Substitutions in a nanobody designed against a Bacteroidota PIN domain-containing protein

The starting design is a 113-residue nanobody that rests its three CDR loops on a patch of helix, loop and strand in its target, a PIN domain-containing protein from Bacteroidota. All structures and outcomes described here are computed, and none has been measured. Residues are numbered sequentially along each chain, without an antibody numbering scheme.

Target sequence: MVKSKSIRLIIDSNLWIGFIISNNLNKLDSYIYSNNTRIIFSAALVRELRRTGTKPKLQKYFERYSIDLILQKFDKYIDFHEVISKVNVCRDPNDDFLLALAKDAKADFLITGDKDLLTLKVFEKTKIVTFQAFDQLTAN

Starting design: QVQLQESGGGLVQPGGSLRLSCAASGTDKLSVYMGWYRQAPGKERELVASITSSGRTKYAESVEGRFTISRDNVKNTLYLQMNSLKPEDTAMYYCRDIINGSWGQGTQVTVSS

In CDR1, binder V32 lies against target L71, and binder Y33 against target F80. In CDR2, binder S53 and S54 hydrogen-bond to target D75, binder K58 pairs with target D79, and binder R56 sits near the similarly charged target R38. CDR3 places I99 among target V46, R50 and F80, while the binder's framework Y37 hydrogen-bonds to target E82.

The first mutant combines Y33->F, K58->R and I99->V. Beforehand, Y33 touches target F80, K58 engages target D79 and the F80 backbone, and I99 contacts target V46, R47, R50 and F80. Predicted affinity is higher, and all three substitutions are carried forward. F33 now lies against target D75, I78 and F80, and V99 against target V46, L71 and F80. R58 keeps the salt bridge, although it is close to target R38. Binder T52 gains a hydrogen bond to target D75, and binder R96 replaces Y37 as the partner of target E82. A closer hydrophobic fit around target F80 is plausible, but no single substitution can be credited.

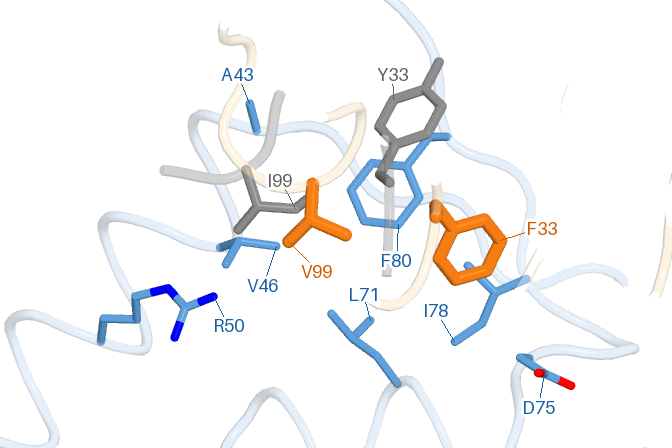
I99->V and Y33->F are shown near target V46, L71, I78 and F80, with old side chains gray, new ones orange and target residues blue. Here and below, any dashes link polar atoms that lie close in one sampled model; only those that persist from model to model count as bonds in the text.

F33->P replaces the ring that covers target D75, I78 and F80. The substitution is computed to be strongly unfavorable, and F33 stays. No reliable bound arrangement emerges, perhaps because proline both removes the aromatic surface and constrains the CDR1 backbone.

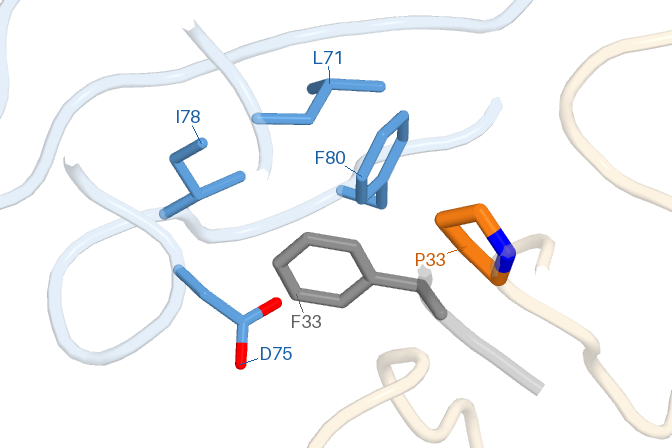
F33->P is shown with target L71, D75, I78 and F80.

R58->D reverses the charge of a side chain that pairs with target D79 and lies near target R38. Predicted affinity is essentially unchanged, so the best design so far keeps R58. The aspartate loses the salt bridge and sits close to the negative charge of target D79. Relief of the repulsion from target R38 may offset that cost.

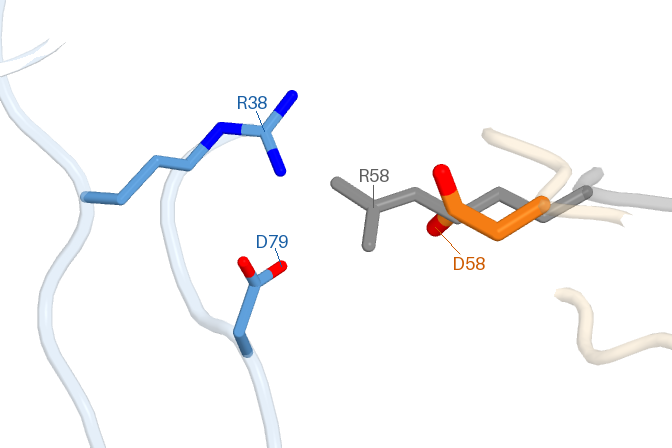
R58->D is shown with target R38 and D79.

The next mutant carries F33->W, T52->R and R56->G. F33 contacts target D75, I78 and F80, and T52 hydrogen-bonds to target D75. R56 leans on target K76 and bonds to the backbone of target D75 and I78. Together the substitutions are expected to reduce affinity sharply, and none is kept. The nanobody cannot be placed with confidence. Two larger side chains may crowd the area around target D75 just as glycine removes the backbone bonds, but these effects cannot be separated.

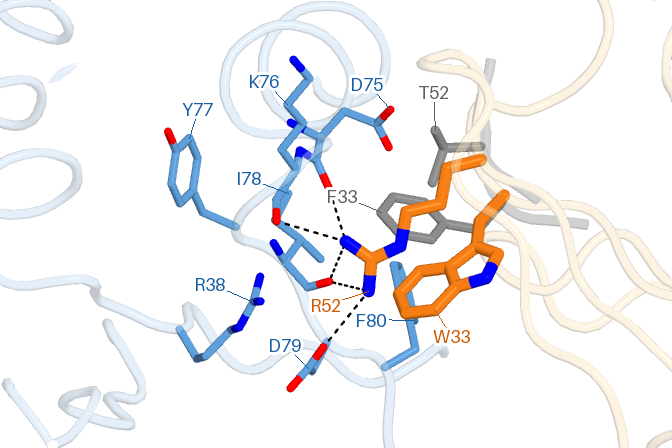
T52->R and F33->W are shown with target R38 and the stretch from D75 to F80.

In CDR3, I98->R puts a positive charge where isoleucine touches target F80. Predicted affinity is lower, and the mutant is set aside. The arginine still touches target F80 and adds a hydrogen bond to its backbone. Other contacts also appear, including one between binder Y37 and target E82, while binder T52 loses its bond to target D75. These mixed changes do not clearly explain the result.

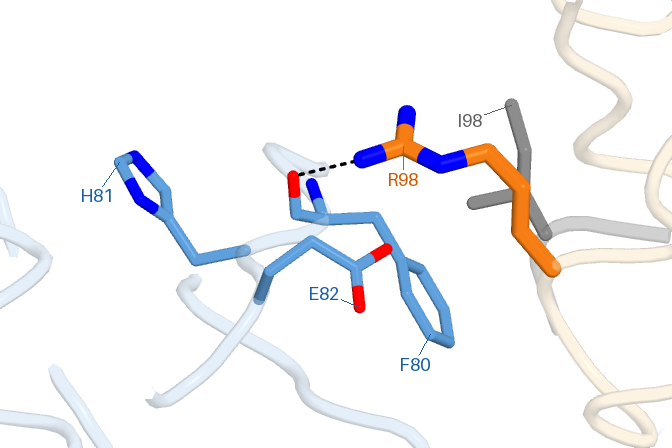
I98->R is shown with target F80, H81 and E82.

I98->D replaces the same isoleucine, beside target F80, with a negative residue. This is expected to enhance affinity, and the mutant becomes the best design so far. D98 retains the contact with target F80, while binder F33 reaches target L71 and binder R58 settles against target D79, near target R8. Binder V32 leaves target L71, and binder R96 loses its salt bridge to target E82. Since isoleucine, arginine and aspartate all touch target F80, the advantage may come from a short acidic side chain letting its neighbors sit differently.

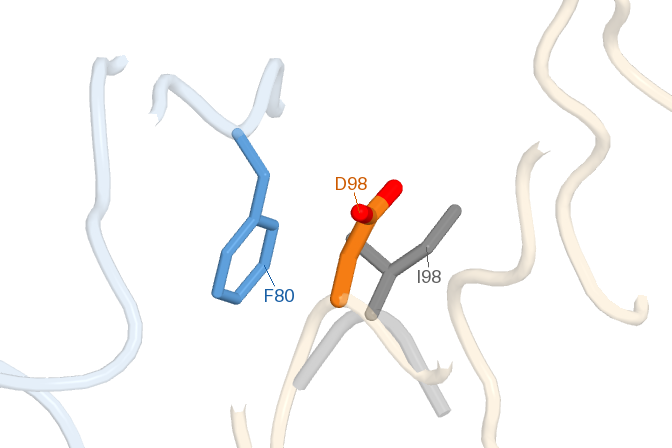
I98->D is shown with target F80.

G101->W adds a large ring at a CDR3 glycine that only grazes target A43. Predicted affinity is much lower, and glycine is retained. The tryptophan lies against target A43 and E82, but binder W103 loses target E82, and binder R58 and D98 lose contacts with target F80. Although binder V32 and S53 gain contacts with target D75, the added bulk probably pushes the nanobody away from the target strand.

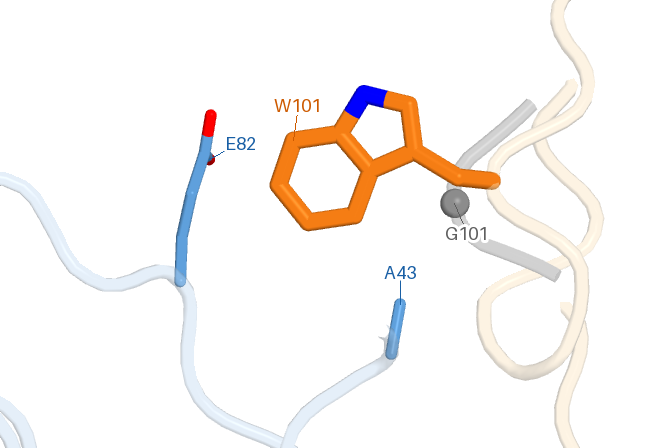
G101->W is shown with target A43 and E82.

F33->L exchanges the aromatic ring, now touching target L71, D75, I78 and F80, for a branched hydrophobic side chain. The exchange is computed to be highly unfavorable and is not adopted. There is no trustworthy model of the complex, but the result suggests that hydrophobicity alone cannot substitute for a broad, flat ring.

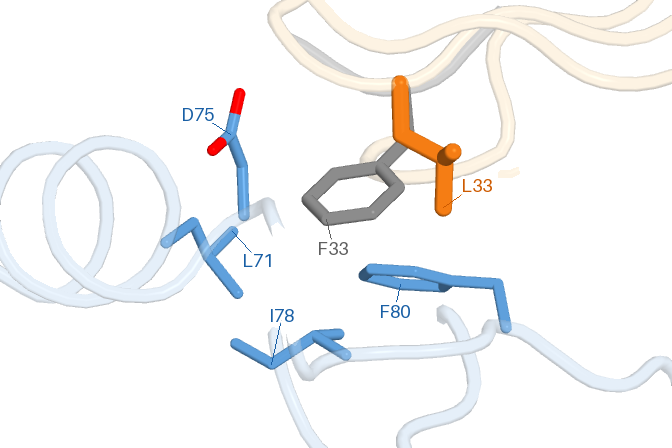
F33->L is overlaid on the earlier design's pose, with target L71, D75, I78 and F80.

One position earlier, V32->L lengthens a side chain that at this stage touches target Q72. Predicted affinity is higher, and L32 joins the best design so far. The leucine reaches target D68. Elsewhere, binder R45 forms a salt bridge with target E82, and binder N100 makes a backbone hydrogen bond with target R47. The longer side chain may seat CDR1 better along the target helix, with effects across the interface.

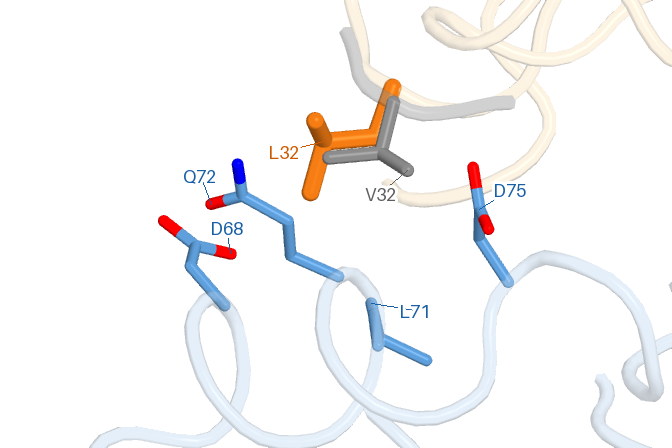
V32->L is shown with target D68, L71, Q72 and D75.

F33->L is then tested with L32 in place, again replacing the ring that meets target L71, D75, I78 and F80. It is expected to reduce affinity greatly, and F33 remains. The binding geometry is once more uncertain, so the larger neighbor apparently does not compensate for the missing ring.

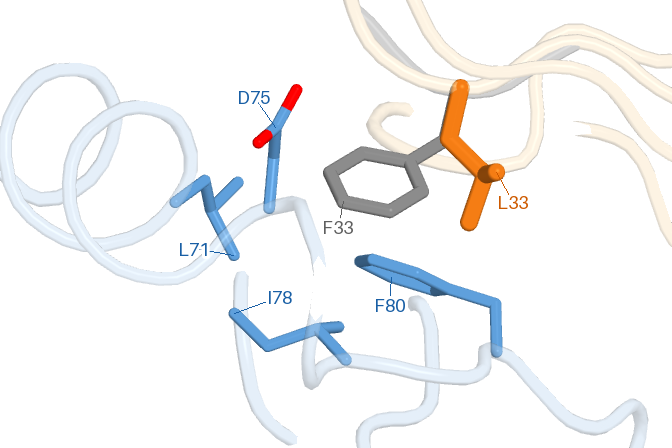
F33->L is superimposed on the earlier design's pose beside target L71, D75, I78 and F80.

Another mutant combines L32->V, T52->Q and G101->P. L32 rests on target D68, while T52 and G101 only brush target D75 and A43, respectively. Predicted affinity is far lower, and the set is discarded. No dependable complex is obtained. Valine at position 32 is compatible with earlier models, so crowding by glutamine or a proline-distorted CDR3 seems a likelier cause, although neither is tested alone.

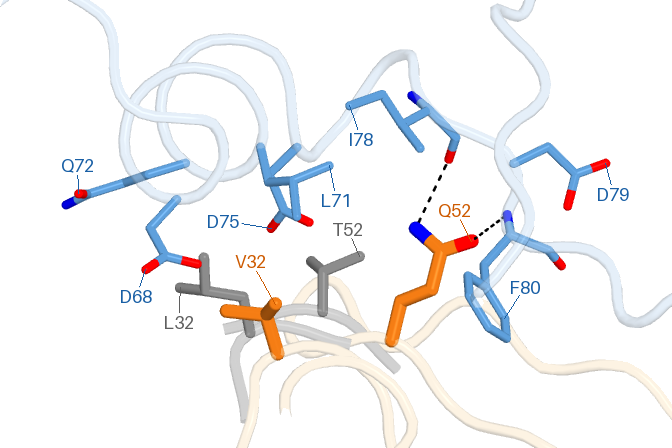
T52->Q and L32->V are shown with target D68, L71, Q72, D75 and I78.

R58->L replaces an arginine that lies near target R8, forms a salt bridge with target D79 and hydrogen-bonds to the target F80 backbone. The substitution is computed to be very unfavorable, and R58 is kept. The mutant has no well-defined placement. Leucine can make neither polar interaction, and the earlier tolerance of aspartate, albeit in a different background, suggests that this charged neighborhood suits a hydrophobic residue poorly.

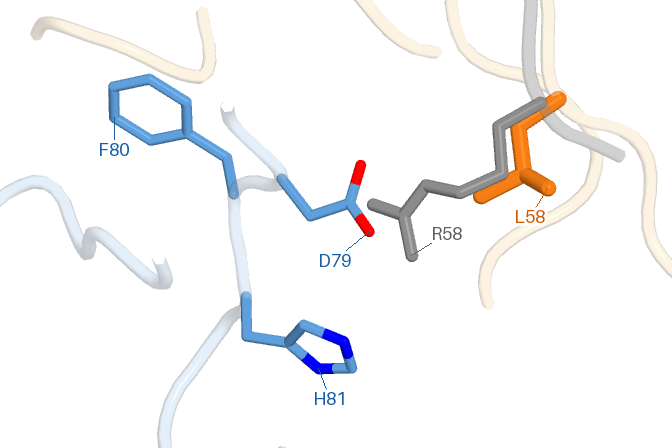
R58->L is shown with target D79, F80 and H81.

L32->F, R58->Y and N100->Q together alter all three CDRs. L32 touches target D68, R58 holds target D79 and F80, and N100 hydrogen-bonds to target R47 and R50. The combination is expected to reduce affinity substantially and is not carried forward. Without a credible bound structure, the loss cannot be traced to any one substitution.

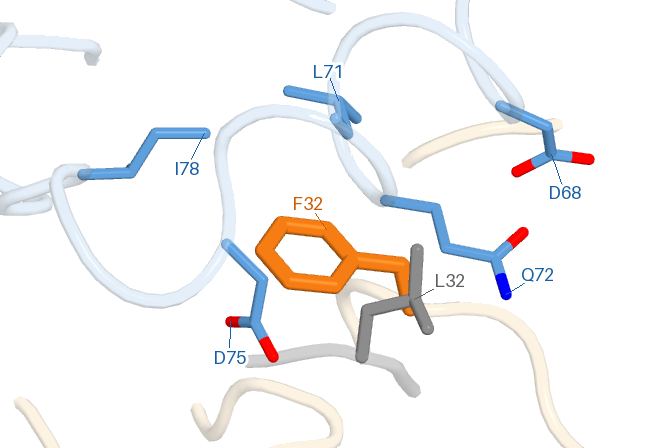
L32->F is shown with target D68, L71, Q72, D75 and I78.

R58->Y alone places an aromatic ring where arginine engages target D79 and the F80 backbone. Predicted affinity is much lower, leaving the best design so far unchanged. The tyrosine finds no lasting partner, and binder L32, R45 and N100 lose their contacts with target D68, E82 and R47, respectively. As with leucine, a bulky uncharged side chain seems ill suited here, and this substitution could be enough to account for the preceding result.

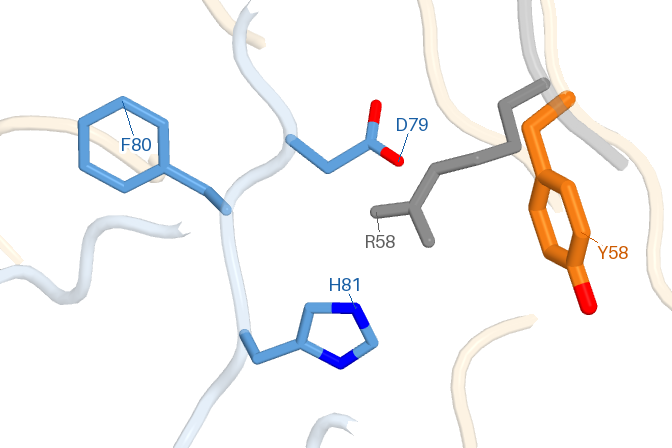
R58->Y is shown with target D79, F80 and H81.

T52->S removes a methyl group from a CDR2 residue in marginal contact with target D75. The substitution is computed to be favorable and is carried forward. S52 hydrogen-bonds to target D75, and binder S53 adds side-chain and backbone bonds to the same residue. Binder F33 loses target L71, while binder R56 and N100 lose bonds to target D75 and R47, respectively. The smaller side chain probably lets CDR2 close more snugly around the aspartate.

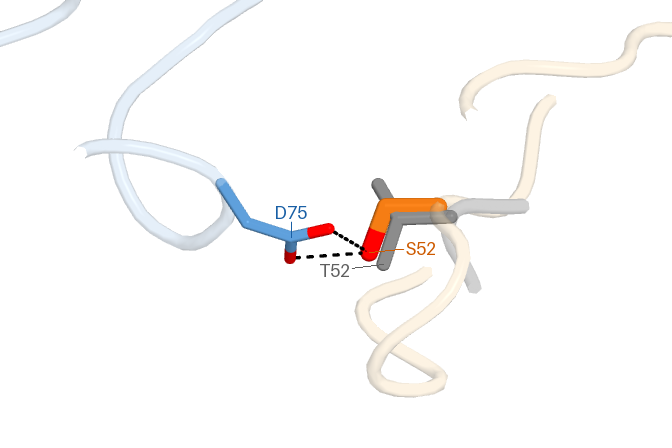
T52->S is shown with target D75.

V99->A trims the side chain nestled among target V46, L71 and F80. Predicted affinity is lower, so V99 stays. Of those partners, alanine keeps only F80. Binder F33 regains target L71, but the hydrophobic patch is probably left underfilled.

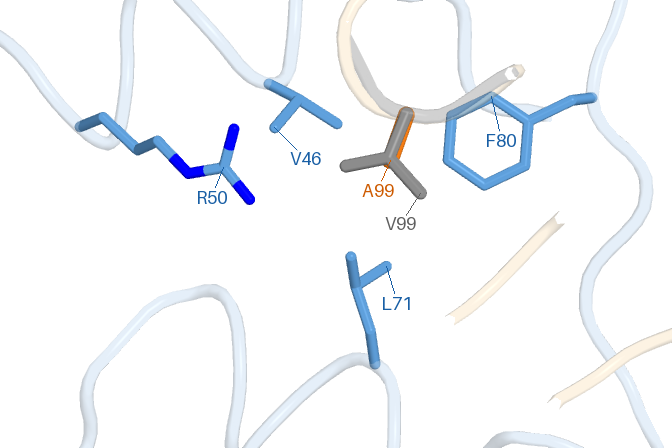
V99->A is shown with target V46, R50, L71 and F80.

S52->D puts a carboxylate in place of the hydroxyl that bonds to target D75. This is expected to reduce affinity severely, and S52 is retained. No convincing bound arrangement is found, plausibly because a hydrogen-bond donor has become a negative charge facing another aspartate.

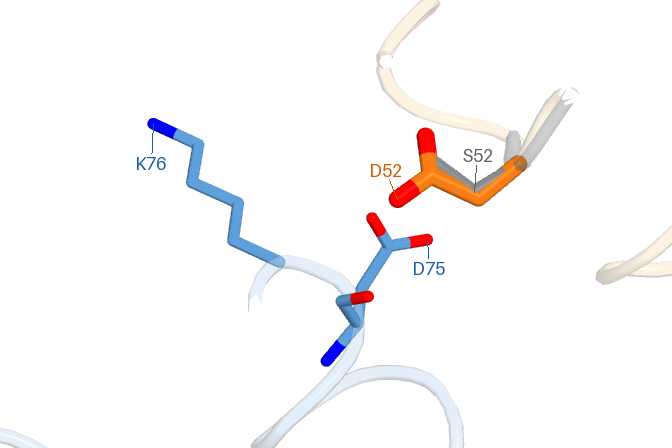
S52->D is overlaid on the earlier design's pose, with target D75 and K76.

The best design overall carries V32->L, Y33->F, T52->S, K58->R, I98->D and I99->V. Its predicted affinity is far higher than that of the starting design, and its interface is modelled with confidence.

Final design: QVQLQESGGGLVQPGGSLRLSCAASGTDKLSLFMGWYRQAPGKERELVASISSSGRTRYAESVEGRFTISRDNVKNTLYLQMNSLKPEDTAMYYCRDDVNGSWGQGTQVTVSS

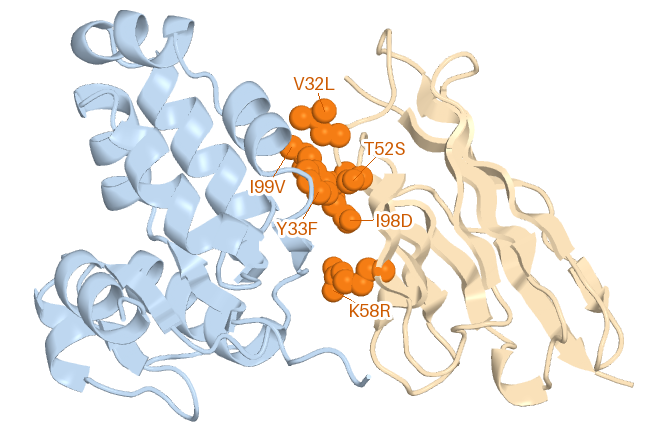
The final complex is shown with the target pale blue, the binder pale orange and the side chains that differ from the start as orange spheres.

For this target, the predictions favor hydrophobic packing around F80, bordered by polar contacts to its acidic residues. At binder position 33 they favor phenylalanine over target I78 and F80, and at position 99 a side chain large enough, as valine is, to reach target V46 and L71. Leucine at position 32 lies along target D68, L71 and Q72, and aspartate is preferred to isoleucine or arginine at position 98. Small hydroxyl residues at binder positions 52 to 54 surround target D75, binder R56 and R58 pair with target D79, and framework R45 and W103 meet target E82. The predictions argue against leucine or proline at binder position 33, aspartate at 52, leucine or tyrosine at 58, alanine at 99 and the bulk of tryptophan at 101.